# Editing a nanobody against a KfrB domain-containing protein

The target was a bacterial KfrB domain-containing protein.

Target sequence: MKQRVLVMNGQRLLQNEQGGQWATSKVDKAGVIKPGIYDIYLAGDADKAKTYAGVIVHADGVSVYQQVGKTLIKHAASDFAKVPGTGIDTSVSYEDGQAHSSSASVKQGRKLSR

Starting nanobody, numbered sequentially along the chain: QVQLVETGGGLVQPGGSLRLSCTASGFTVGSYYMYWVRQAPGKGLEWLSEIRPDSSTISYADSVKGRFTISRDNAKNTLYLQMNSLQPDDTAVYFCAKADRKGGYQVSQFDYWGQGTQVTVSS

Here is the predicted structure of the unmutated complex.
């Protein structure tokens, strides 16, 4: 069964493919996810030696899906103490097999206050 | 230059039918995921239908399933929406849209929209 996220008009549509048809199973707020089609069924597994920055397009009890450019990274939900929120720009890194997430830092052009 | 031009809108009575056309230039409609969406007065965009490049997969929003039919004529580079059993709630500007998806991408952005065609359903 293939699953995707479709974002338009500030809405996030979780869709499942069955028999050549896409059906919407859930509708909620898109957060900062840009309008588009996110084929989470094609997501590649995270390389735990890397740090990934991008928006969380979907999370369930099994997986957390993060957009990084034009690709999707799949993290195991069990690697997080707390699964990050959908529609939030997020940095994910690993330490001893554990995933740590935080909201994205201030981007270029603004100072990070510390 | 990529352009999408919608035509075929108009005023129709409840229960009536219209066929919308979306003529593309600058790309081949058969190569991309194509969409019909609409925007009713004071509301956001509503996704209605999707057609894939191979035309074997077609999807509809529940609000229009059974009443609306998406189709494509690749020889005319044109996308269609046949709308039957129209009701006042179907009043909106109707747009066709192109995703930048050709395959091989996991993320596709909507990149082009037409100017829209007005459909008004009124008794």
């Amino acid at each position: 069964m293939k699953q995707r996220v479709l974002v338009m008009n500030g809405q996030r549509l979780l869709q499942n493919e069955q028999g050549g048809q896409w059906a919407t199973s859930k509708v909620d707020k898109a957060g900062v996810i840009k309008p588009g089609i996110y084929d989470i069924y094609l997501a590649g597994d995270a390389d735990k030696a890397k740090t990934y920055a991008g928006v969380i397009v979907h999370a369930d009890g099994v997986s957390v899906y993060q957009q990084v450019g034009k690709t999707l990274i799949k993290h195991a939900a069990s690697d997080f103490a707390k699964v990050p929120g959908t529609g939030i720009d997020t940095s994910v890194s690993y330490e001893d097999g554990q995933a740590h997430s935080s909201s994205a830092s201030v981007k270029q052009g603004r100072k990070l206050s510390r | 230059q990529v352009q999408l031009v919608e035509t075929g809108g108009g005023l129709v009575q409840p229960g009536g039918s219209l066929r919308l056309s979306c003529t593309a230039s600058g790309f081949t409609v058969g190569s991309y995921y194509m969409y019909w969406v609409r925007q009713a007065p004071g509301k956001g965009l509503e996704w209605l239908s999707e057609i894939r490049p191979d035309s074997s997969t077609i999807s509809y929003a529940d609000s229009v399933k059974g009443r609306f039919t998406i189709s494509r004529d690749n020889a005319k580079n044109t996308l269609y929406l046949q709308m039957n059993s129209l009701q006042p709630d179907d009043t909106a500007v109707y747009f066709c849209a192109k995703a930048d998806r050709k395959g091989g991408y996991q993320v596709s952005q909507f990149d082009y929209w037409g100017q829209g065609t007005q459909v008004t359903v009124s008794s």

All structures and binding effects described here were predicted by computer, and none was measured at the bench.

1. The first mutant carried p.Pro53Ala in the binder's CDR2 loop, where the proline had no steady contact with the target. Once this edit was made, the predicted interaction was about as strong as in the starting design, which stayed in place. Alanine made no lasting contact either, suggesting that this position contributed little to the interface.

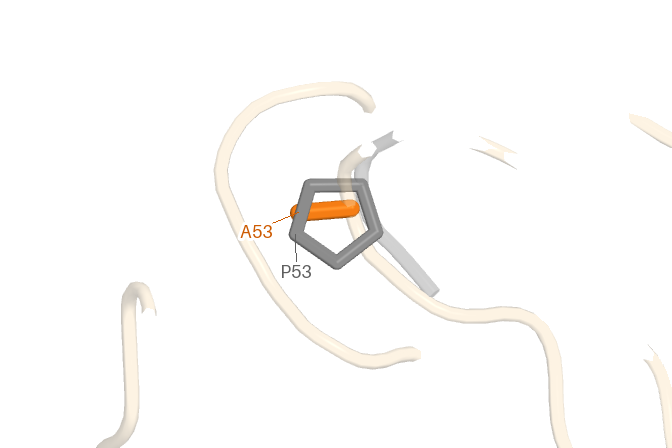
Close-up of p.Pro53Ala with the old binder laid onto the new pose, the old side chain gray and the new one orange; target residues, blue in close-ups, are too distant to appear. Each close-up shows one of several predicted models, with close polar atoms joined by dashes; the text follows the consensus of the predictions, so the two can differ.

2. Two CDR3 edits came together, p.Val107Arg and p.Phe110Leu. Val107 had rested against the target's Tyr38, Gln67, Lys70 and Leu72, with a backbone hydrogen bond to Lys70, while Phe110 had covered target Met8, Pro35, Gly36 and Ile37. For this mutant, binding was expected to be far weaker than for the best design so far. The binder could not be placed reliably, so its new contacts were unknown. Disturbing two hydrophobic anchors probably did the damage, though their shares could not be separated.

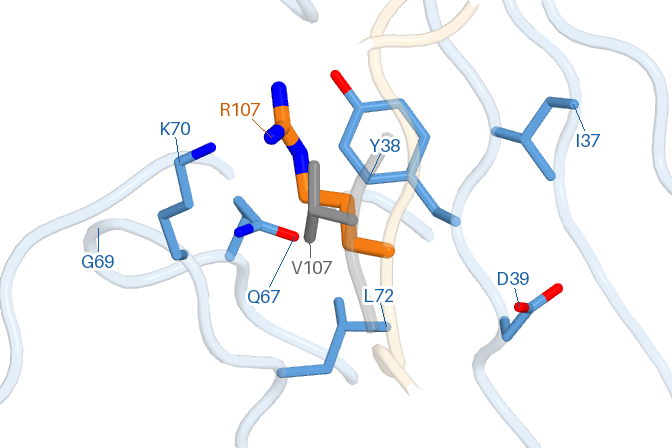
The p.Val107Arg site with target residues including Tyr38, Gln67, Lys70 and Leu72.

3. The edit p.Tyr105Gln replaced a tyrosine that only grazed the target's Asp39, Leu42 and Lys70. This CDR3 edit was predicted to strengthen binding, and it was carried forward. Glutamine also just brushed target Asp39 and Leu42. Elsewhere, binder Arg101 settled against target Ile37, while binder Asp100 lost its salt bridge to target Lys70. These contacts did not clearly explain the gain, but a polar side chain may have suited this lightly engaged position better than an aromatic ring.

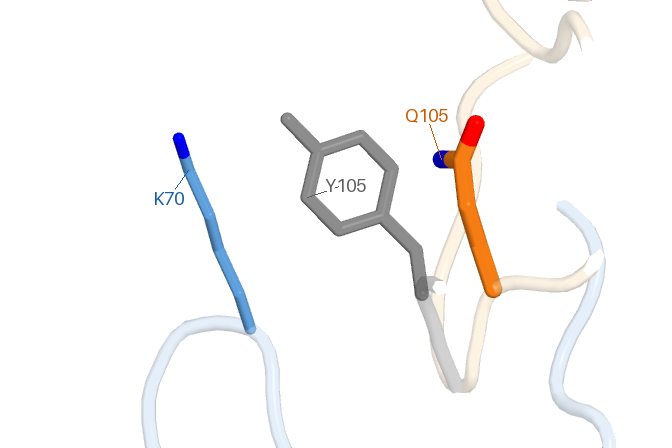
The p.Tyr105Gln site beside target Lys70.

4. Next, p.Gln105Met changed that glutamine, which lay at the fringe of target Asp39 and Leu42. If this edit were made, the model suggested, binding would probably be compromised. Methionine skimmed the same two residues, while binder Leu45 and Arg101 lost their packing against target Asn9 and Ile37, respectively. It likely gave up the amide's favorable interactions with water without finding a pocket in return.

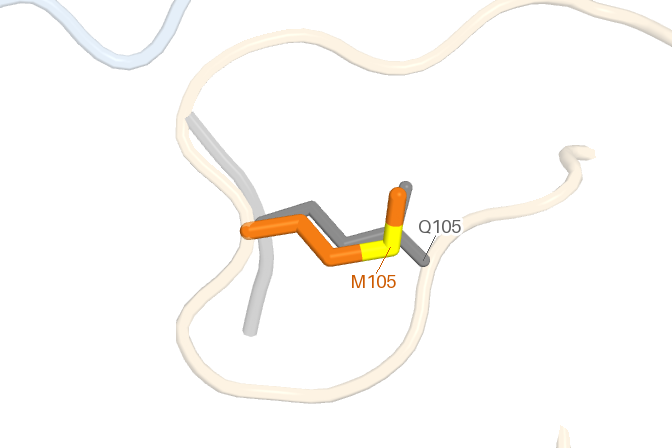
The p.Gln105Met site, with no target residue near enough to draw.

5. In CDR3, p.Ser108Asp replaced a serine that lay against target Ile37 and shared a backbone hydrogen bond with it. The calculations indicated that this edit disfavored complex formation. Aspartate kept the backbone bond but lost the packing, and binder Arg52 ended up near the like-charged target Arg4. A carboxylate is costly to pull out of water, which probably made it a poor neighbor for isoleucine.

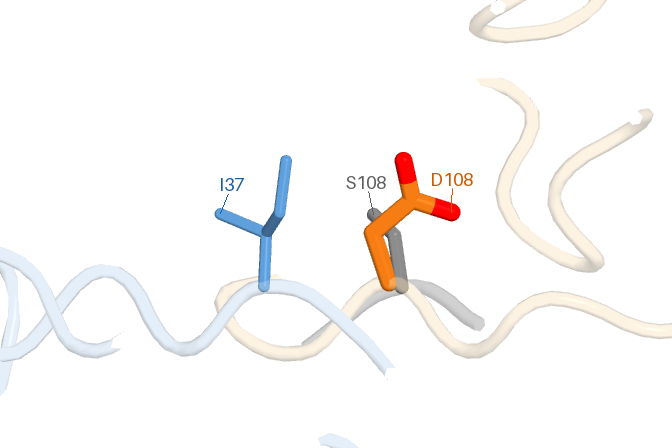
The p.Ser108Asp site with target Ile37.

6. The edit p.Phe110Asn removed a CDR3 ring that, in the best design so far, sat on the target's Leu6, Met8, Gly36 and Ile37. Once it was made, the modelled interaction was undermined. Asparagine managed only a glancing contact with target Pro35. The small polar amide presumably could not cover this hydrophobic patch as phenylalanine had.

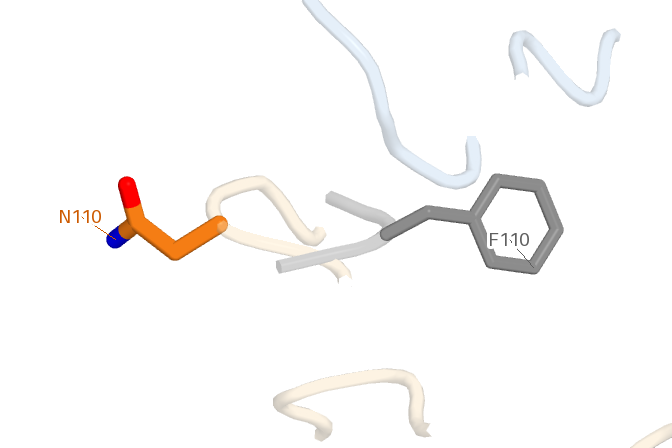
The p.Phe110Asn site with the old binder laid onto the new pose and no target residue close enough to show.

7. This mutant combined p.Gln106Leu and p.Ser108Leu in CDR3. Gln106 had packed against target Leu42, Thr71 and Leu72, hydrogen-bonded to the backbones of both leucines, and paired its own backbone with target Asp39. Ser108 had bonded to and leaned on target Ile37. Binding was expected to be far weaker than for the best design so far. Both backbone pairings survived, as did the packing at 106, but the glutamine's other hydrogen bonds and the packing at 108 disappeared. Lost polar bonds, extra bulk at 108, or both could have been responsible.

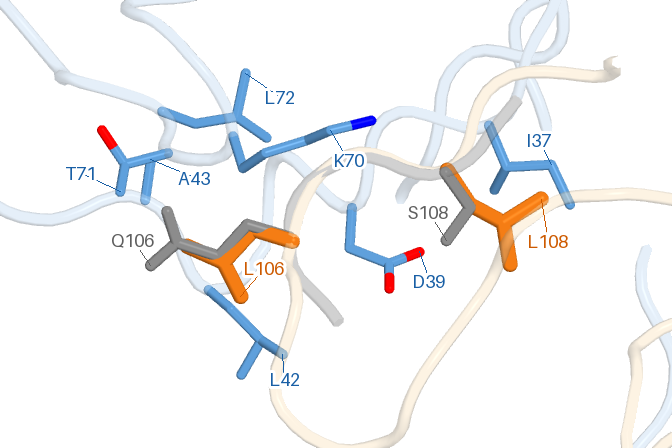
The p.Gln106Leu and p.Ser108Leu sites with target residues including Ile37, Asp39, Leu42, Thr71 and Leu72.

8. The edit p.Arg101Asp reversed the charge of a residue that touched target Ile37 and formed a salt bridge with target Asp39. This CDR3 edit was predicted to leave binding about as it was, and it was not kept. Aspartate had no steady partner, but binder Asp100 regained its salt bridge to target Lys70, and binder Gln109 hydrogen-bonded to target Tyr38. Those gains may have offset the loss.

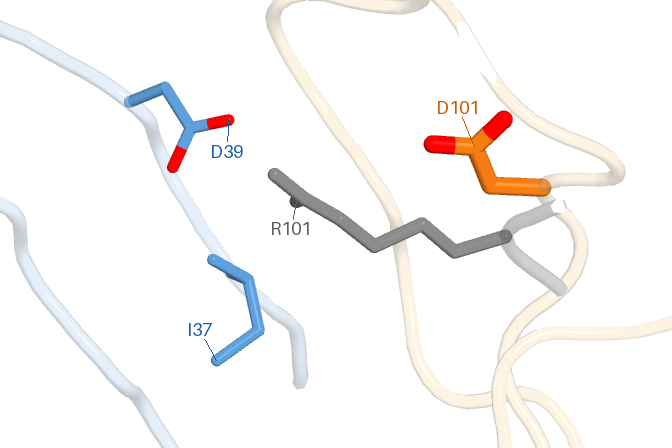
The p.Arg101Asp site with target Ile37 and Asp39.

9. Here p.Glu50Asn in CDR2 accompanied p.Gln105Ile in CDR3. Glu50 had formed a salt bridge with target Arg4, and Gln105 had lightly touched target Asp39 and Leu42. With both edits made, binding would probably be compromised, according to the model. Asn50 scarcely reached the arginine, and Ile105 stayed as peripheral as glutamine had been. The missing charge pair and a poorly buried hydrophobic side chain were both plausible causes.

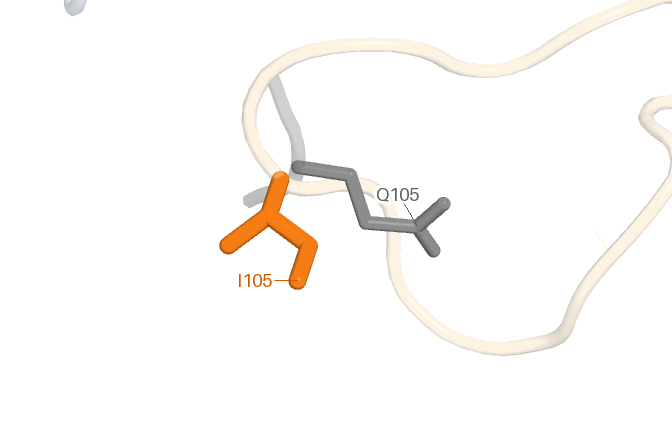
The p.Gln105Ile site, with no target residue within drawing range.

10. With p.Arg101Phe, an aromatic ring replaced the CDR3 arginine that contacted target Ile37 and paired with target Asp39. The calculations indicated that this disfavored the complex. Phenylalanine found no stable contact, and binder Arg52 came close to the positive target Arg4. Unlike the aspartate mutant, this one did not recover the bridge from binder Asp100 to target Lys70, which may explain why losing arginine cost more here.

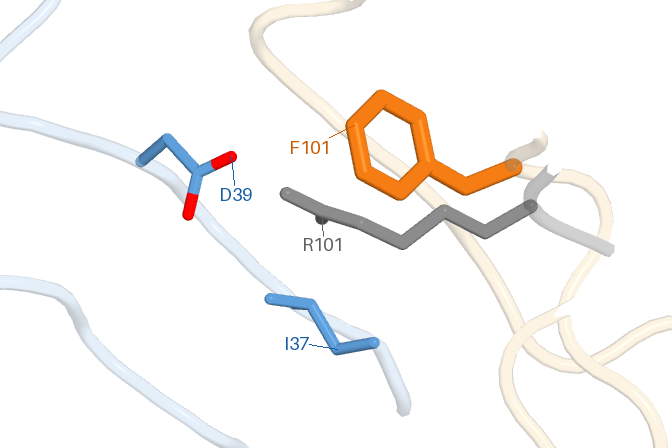
The p.Arg101Phe site with target Ile37 and Asp39.

11. The edit p.Gln105Leu returned to the CDR3 glutamine at the edge of target Asp39 and Leu42. Once it was made, the predicted interaction was weakened. Leucine hardly engaged either residue, and binder Ser59 and Ser108 lost their packing against target Trp22 and Ile37, respectively. Together with the tyrosine and methionine results, this suggested that the position offered too little burial to reward a hydrophobic side chain.

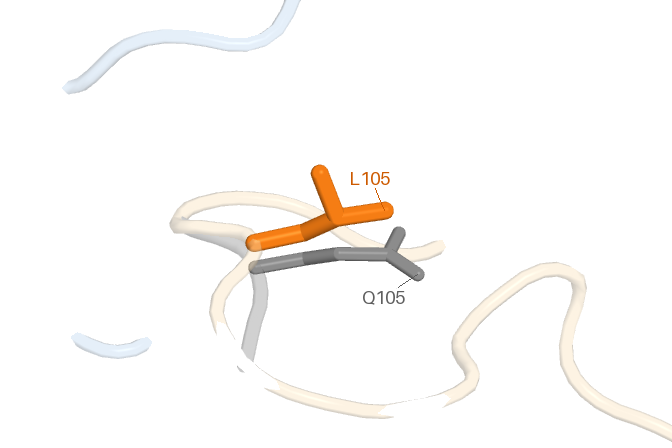
The p.Gln105Leu site, with no target residue close enough to appear.

12. In CDR2, p.Glu50Leu removed the glutamate that paired with target Arg4, this time as a single edit. For this mutant, binding was expected to be weaker than for the best design so far. Leucine only grazed the arginine, and the salt bridge between binder Arg101 and target Asp39 also vanished. Both uncharged replacements at position 50 had appeared in poorer mutants, consistent with a preference for an acid there.

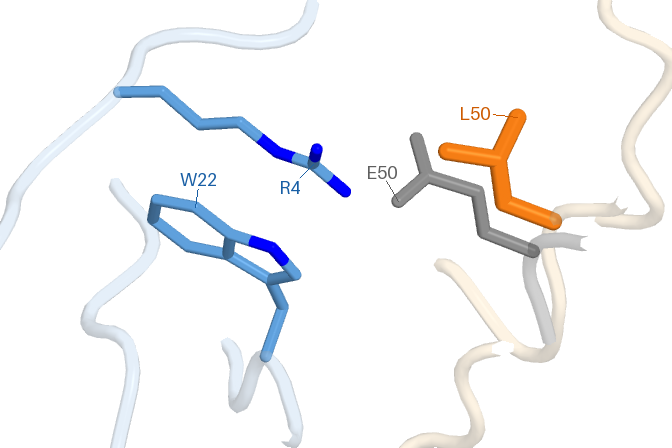
The p.Glu50Leu site with target Arg4 and Trp22.

13. This mutant paired p.Arg101Ala with p.Gln109Tyr. Arg101 had engaged target Ile37 and Asp39, whereas Gln109 had only brushed target Pro35 and Gly36. Together, these CDR3 edits were predicted to strengthen binding, and both were carried forward. Ala101 made no steady contact, but Tyr109 lay against target Lys34 and Lys70 and hydrogen-bonded to target Gln67. Binder Asp100 also regained its bridge to Lys70. Aromatic rings fit well along the hydrocarbon stems of lysines, so tyrosine may have helped, though this mutant alone could not assign credit.

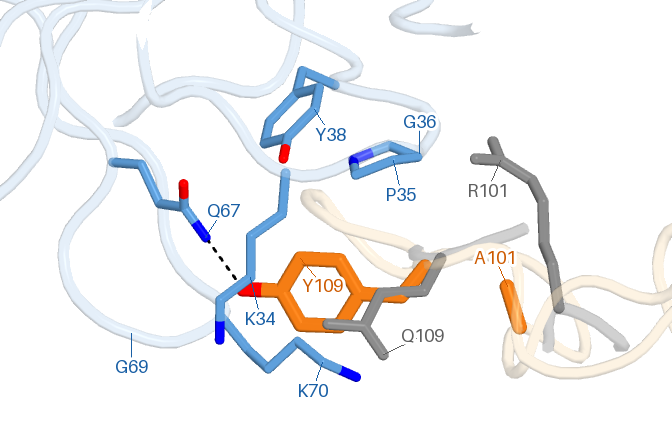
The p.Gln109Tyr and p.Arg101Ala edits with target residues including Lys34, Gln67 and Lys70.

14. The CDR3 edits p.Gln106Met and p.Tyr109Trp came next. Gln106 had held target Asp39, Leu42, Thr71 and Leu72, and Tyr109 had contacted target Lys34, Gln67 and Lys70. If both were made, the model suggested, binding would be largely untouched, and neither was kept. Met106 retained the packing and backbone pairing but lost the hydrogen bonds to the two leucines. Trp109 rested on both lysines and hydrogen-bonded to target Tyr38. Either the glutamine's extra bonds were dispensable or tryptophan made up for them.

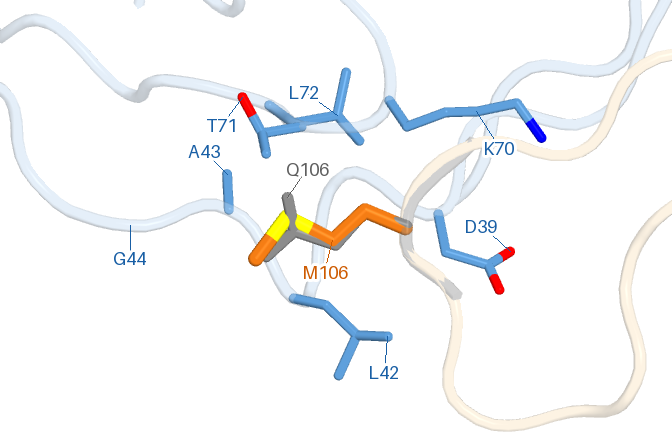
The p.Gln106Met site with target residues including Asp39, Leu42, Thr71 and Leu72.

15. The edit p.Ala101Arg put arginine back in CDR3, where alanine had no steady target contact. The calculations indicated that it strongly favored complex formation, and the mutant became the best design so far. Arg101 restored the salt bridge to target Asp39. In the binder's framework, Trp47 gained packing against target Arg4 and Trp22, and Leu45 gained a backbone hydrogen bond to target Asn9. The charge pair probably helped seat the binder, and the gain in mutant 13 had apparently come despite the alanine.

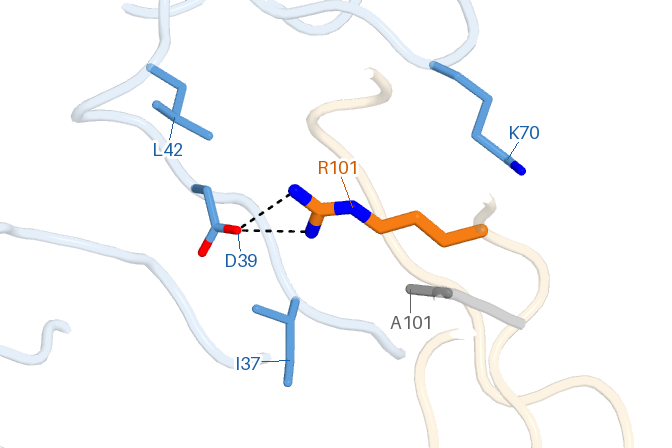
The p.Ala101Arg site with target Ile37, Asp39, Leu42 and Lys70.

16. Next door in CDR3, p.Asp100Gln neutralized an aspartate that held target Lys70 through a salt bridge and a backbone hydrogen bond. Once this edit was made, the computed interaction was severely undermined. Glutamine kept only slight contact with the lysine. Binder Trp47 also lost its packing against target Arg4 and Ile37, and binder Arg52 lost a bridge to target Asp39. The acid may therefore have steadied the wider interface.

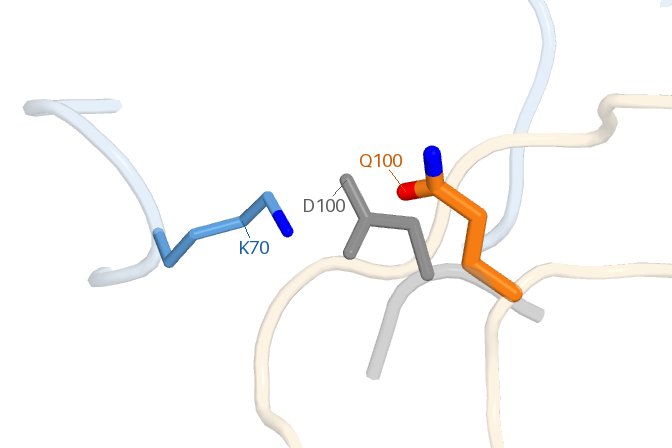
The p.Asp100Gln site with target Lys70.

17. The CDR2 edit p.Pro53Ala was tried on the best design so far, where the proline still had no lasting target contact. For this mutant, binding was expected to be on par with its parent's, and proline stayed. Alanine gained no partner and no other contact changed, again suggesting a position outside the binding surface.

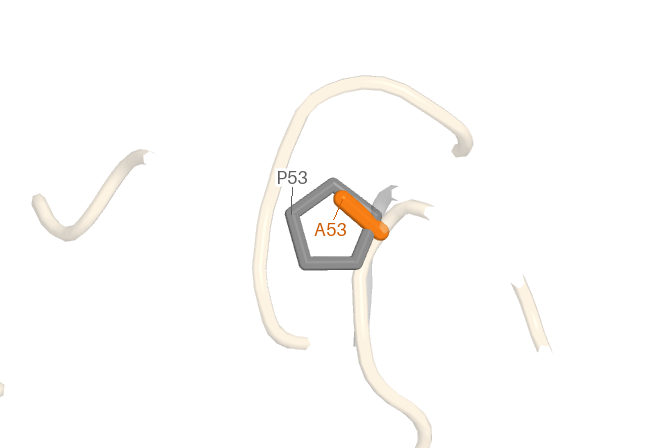
The p.Pro53Ala site, with no target residue near enough to show.

18. With p.Tyr109Asp, an acid replaced the ring that lay on target Lys34 and Lys70 and bonded to target Gln67. This CDR3 edit was predicted to weaken binding greatly. Aspartate merely skimmed target Pro35 and Gly36, the pose shifted, and binder Arg101 came near the like-charged target Arg4. Although two lysines might seem to invite a negative charge, aspartate was probably too short to reach them and poorly accommodated where it sat.

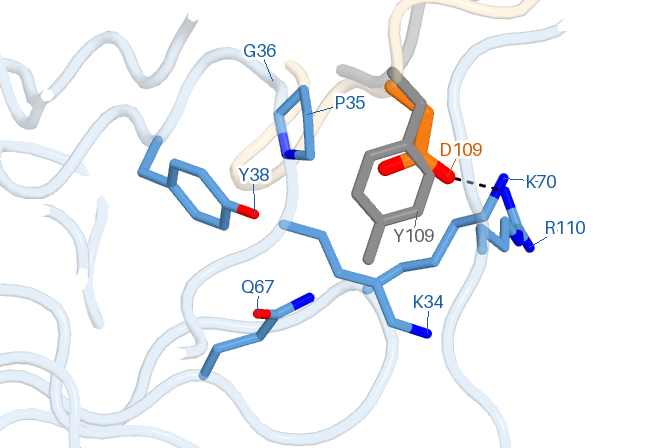
The p.Tyr109Asp site with target residues including Lys34, Pro35, Gly36, Gln67 and Lys70.

19. This mutant combined p.Gly103Ala and p.Tyr109Gln in CDR3. Gly103 had no steady target contact, while Tyr109 had engaged target Lys34, Gln67 and Lys70. With both edits made, predicted binding was about unchanged, and neither was kept. Ala103 found no partner, and Gln109 only brushed the tyrosine's former partners and target Pro35 and Tyr38. Binder Val107 gained packing against target Gln67, but the contacts did not really explain why losing the ring cost so little.

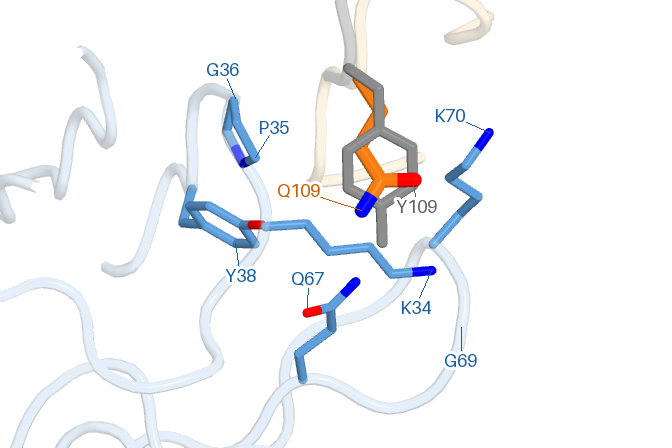
The p.Tyr109Gln site with target residues including Lys34, Tyr38, Gln67 and Lys70.

The best design overall was mutant 15, which differed from the start by p.Tyr105Gln and p.Gln109Tyr. It was predicted to bind far better than the starting nanobody, and its interface was modelled with confidence.

Final sequence: QVQLVETGGGLVQPGGSLRLSCTASGFTVGSYYMYWVRQAPGKGLEWLSEIRPDSSTISYADSVKGRFTISRDNAKNTLYLQMNSLQPDDTAVYFCAKADRKGGQQVSYFDYWGQGTQVTVSS

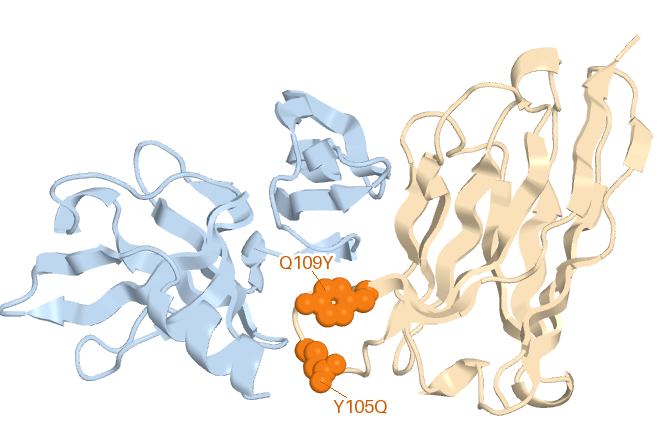
The whole final complex, with the target pale blue, the binder pale orange and the side chains that differ from the start as orange spheres.

The predictions favored a binder whose CDR3 residues 106 to 108 paired their backbone with target Ile37, Asp39 and Lys70. Hydrophobic side chains supported this pairing, with binder Val107 against target Tyr38 and Leu72, and binder Phe110 over target Met8 and Ile37. Binder position 106 suited glutamine, with methionine tolerated alongside Trp109. An aromatic residue at 109 fitted against target Lys34 and Lys70, although glutamine did about as well when paired with Ala103. Framework residues, including Leu45 and Trp47, widened the interface but were never edited.

The calculations also favored complementary charges: binder Asp100 facing target Lys70, binder Arg101 facing target Asp39, and glutamate at binder position 50, although its bridge to target Arg4 was not among the final contacts. At binder position 105 they preferred polar glutamine, and at 108 a small serine. They argued against hydrophobic residues at 105, aspartate at 108 or 109, alanine or phenylalanine at 101, neutralizing the acids at 50 or 100, and giving up the ring at 110.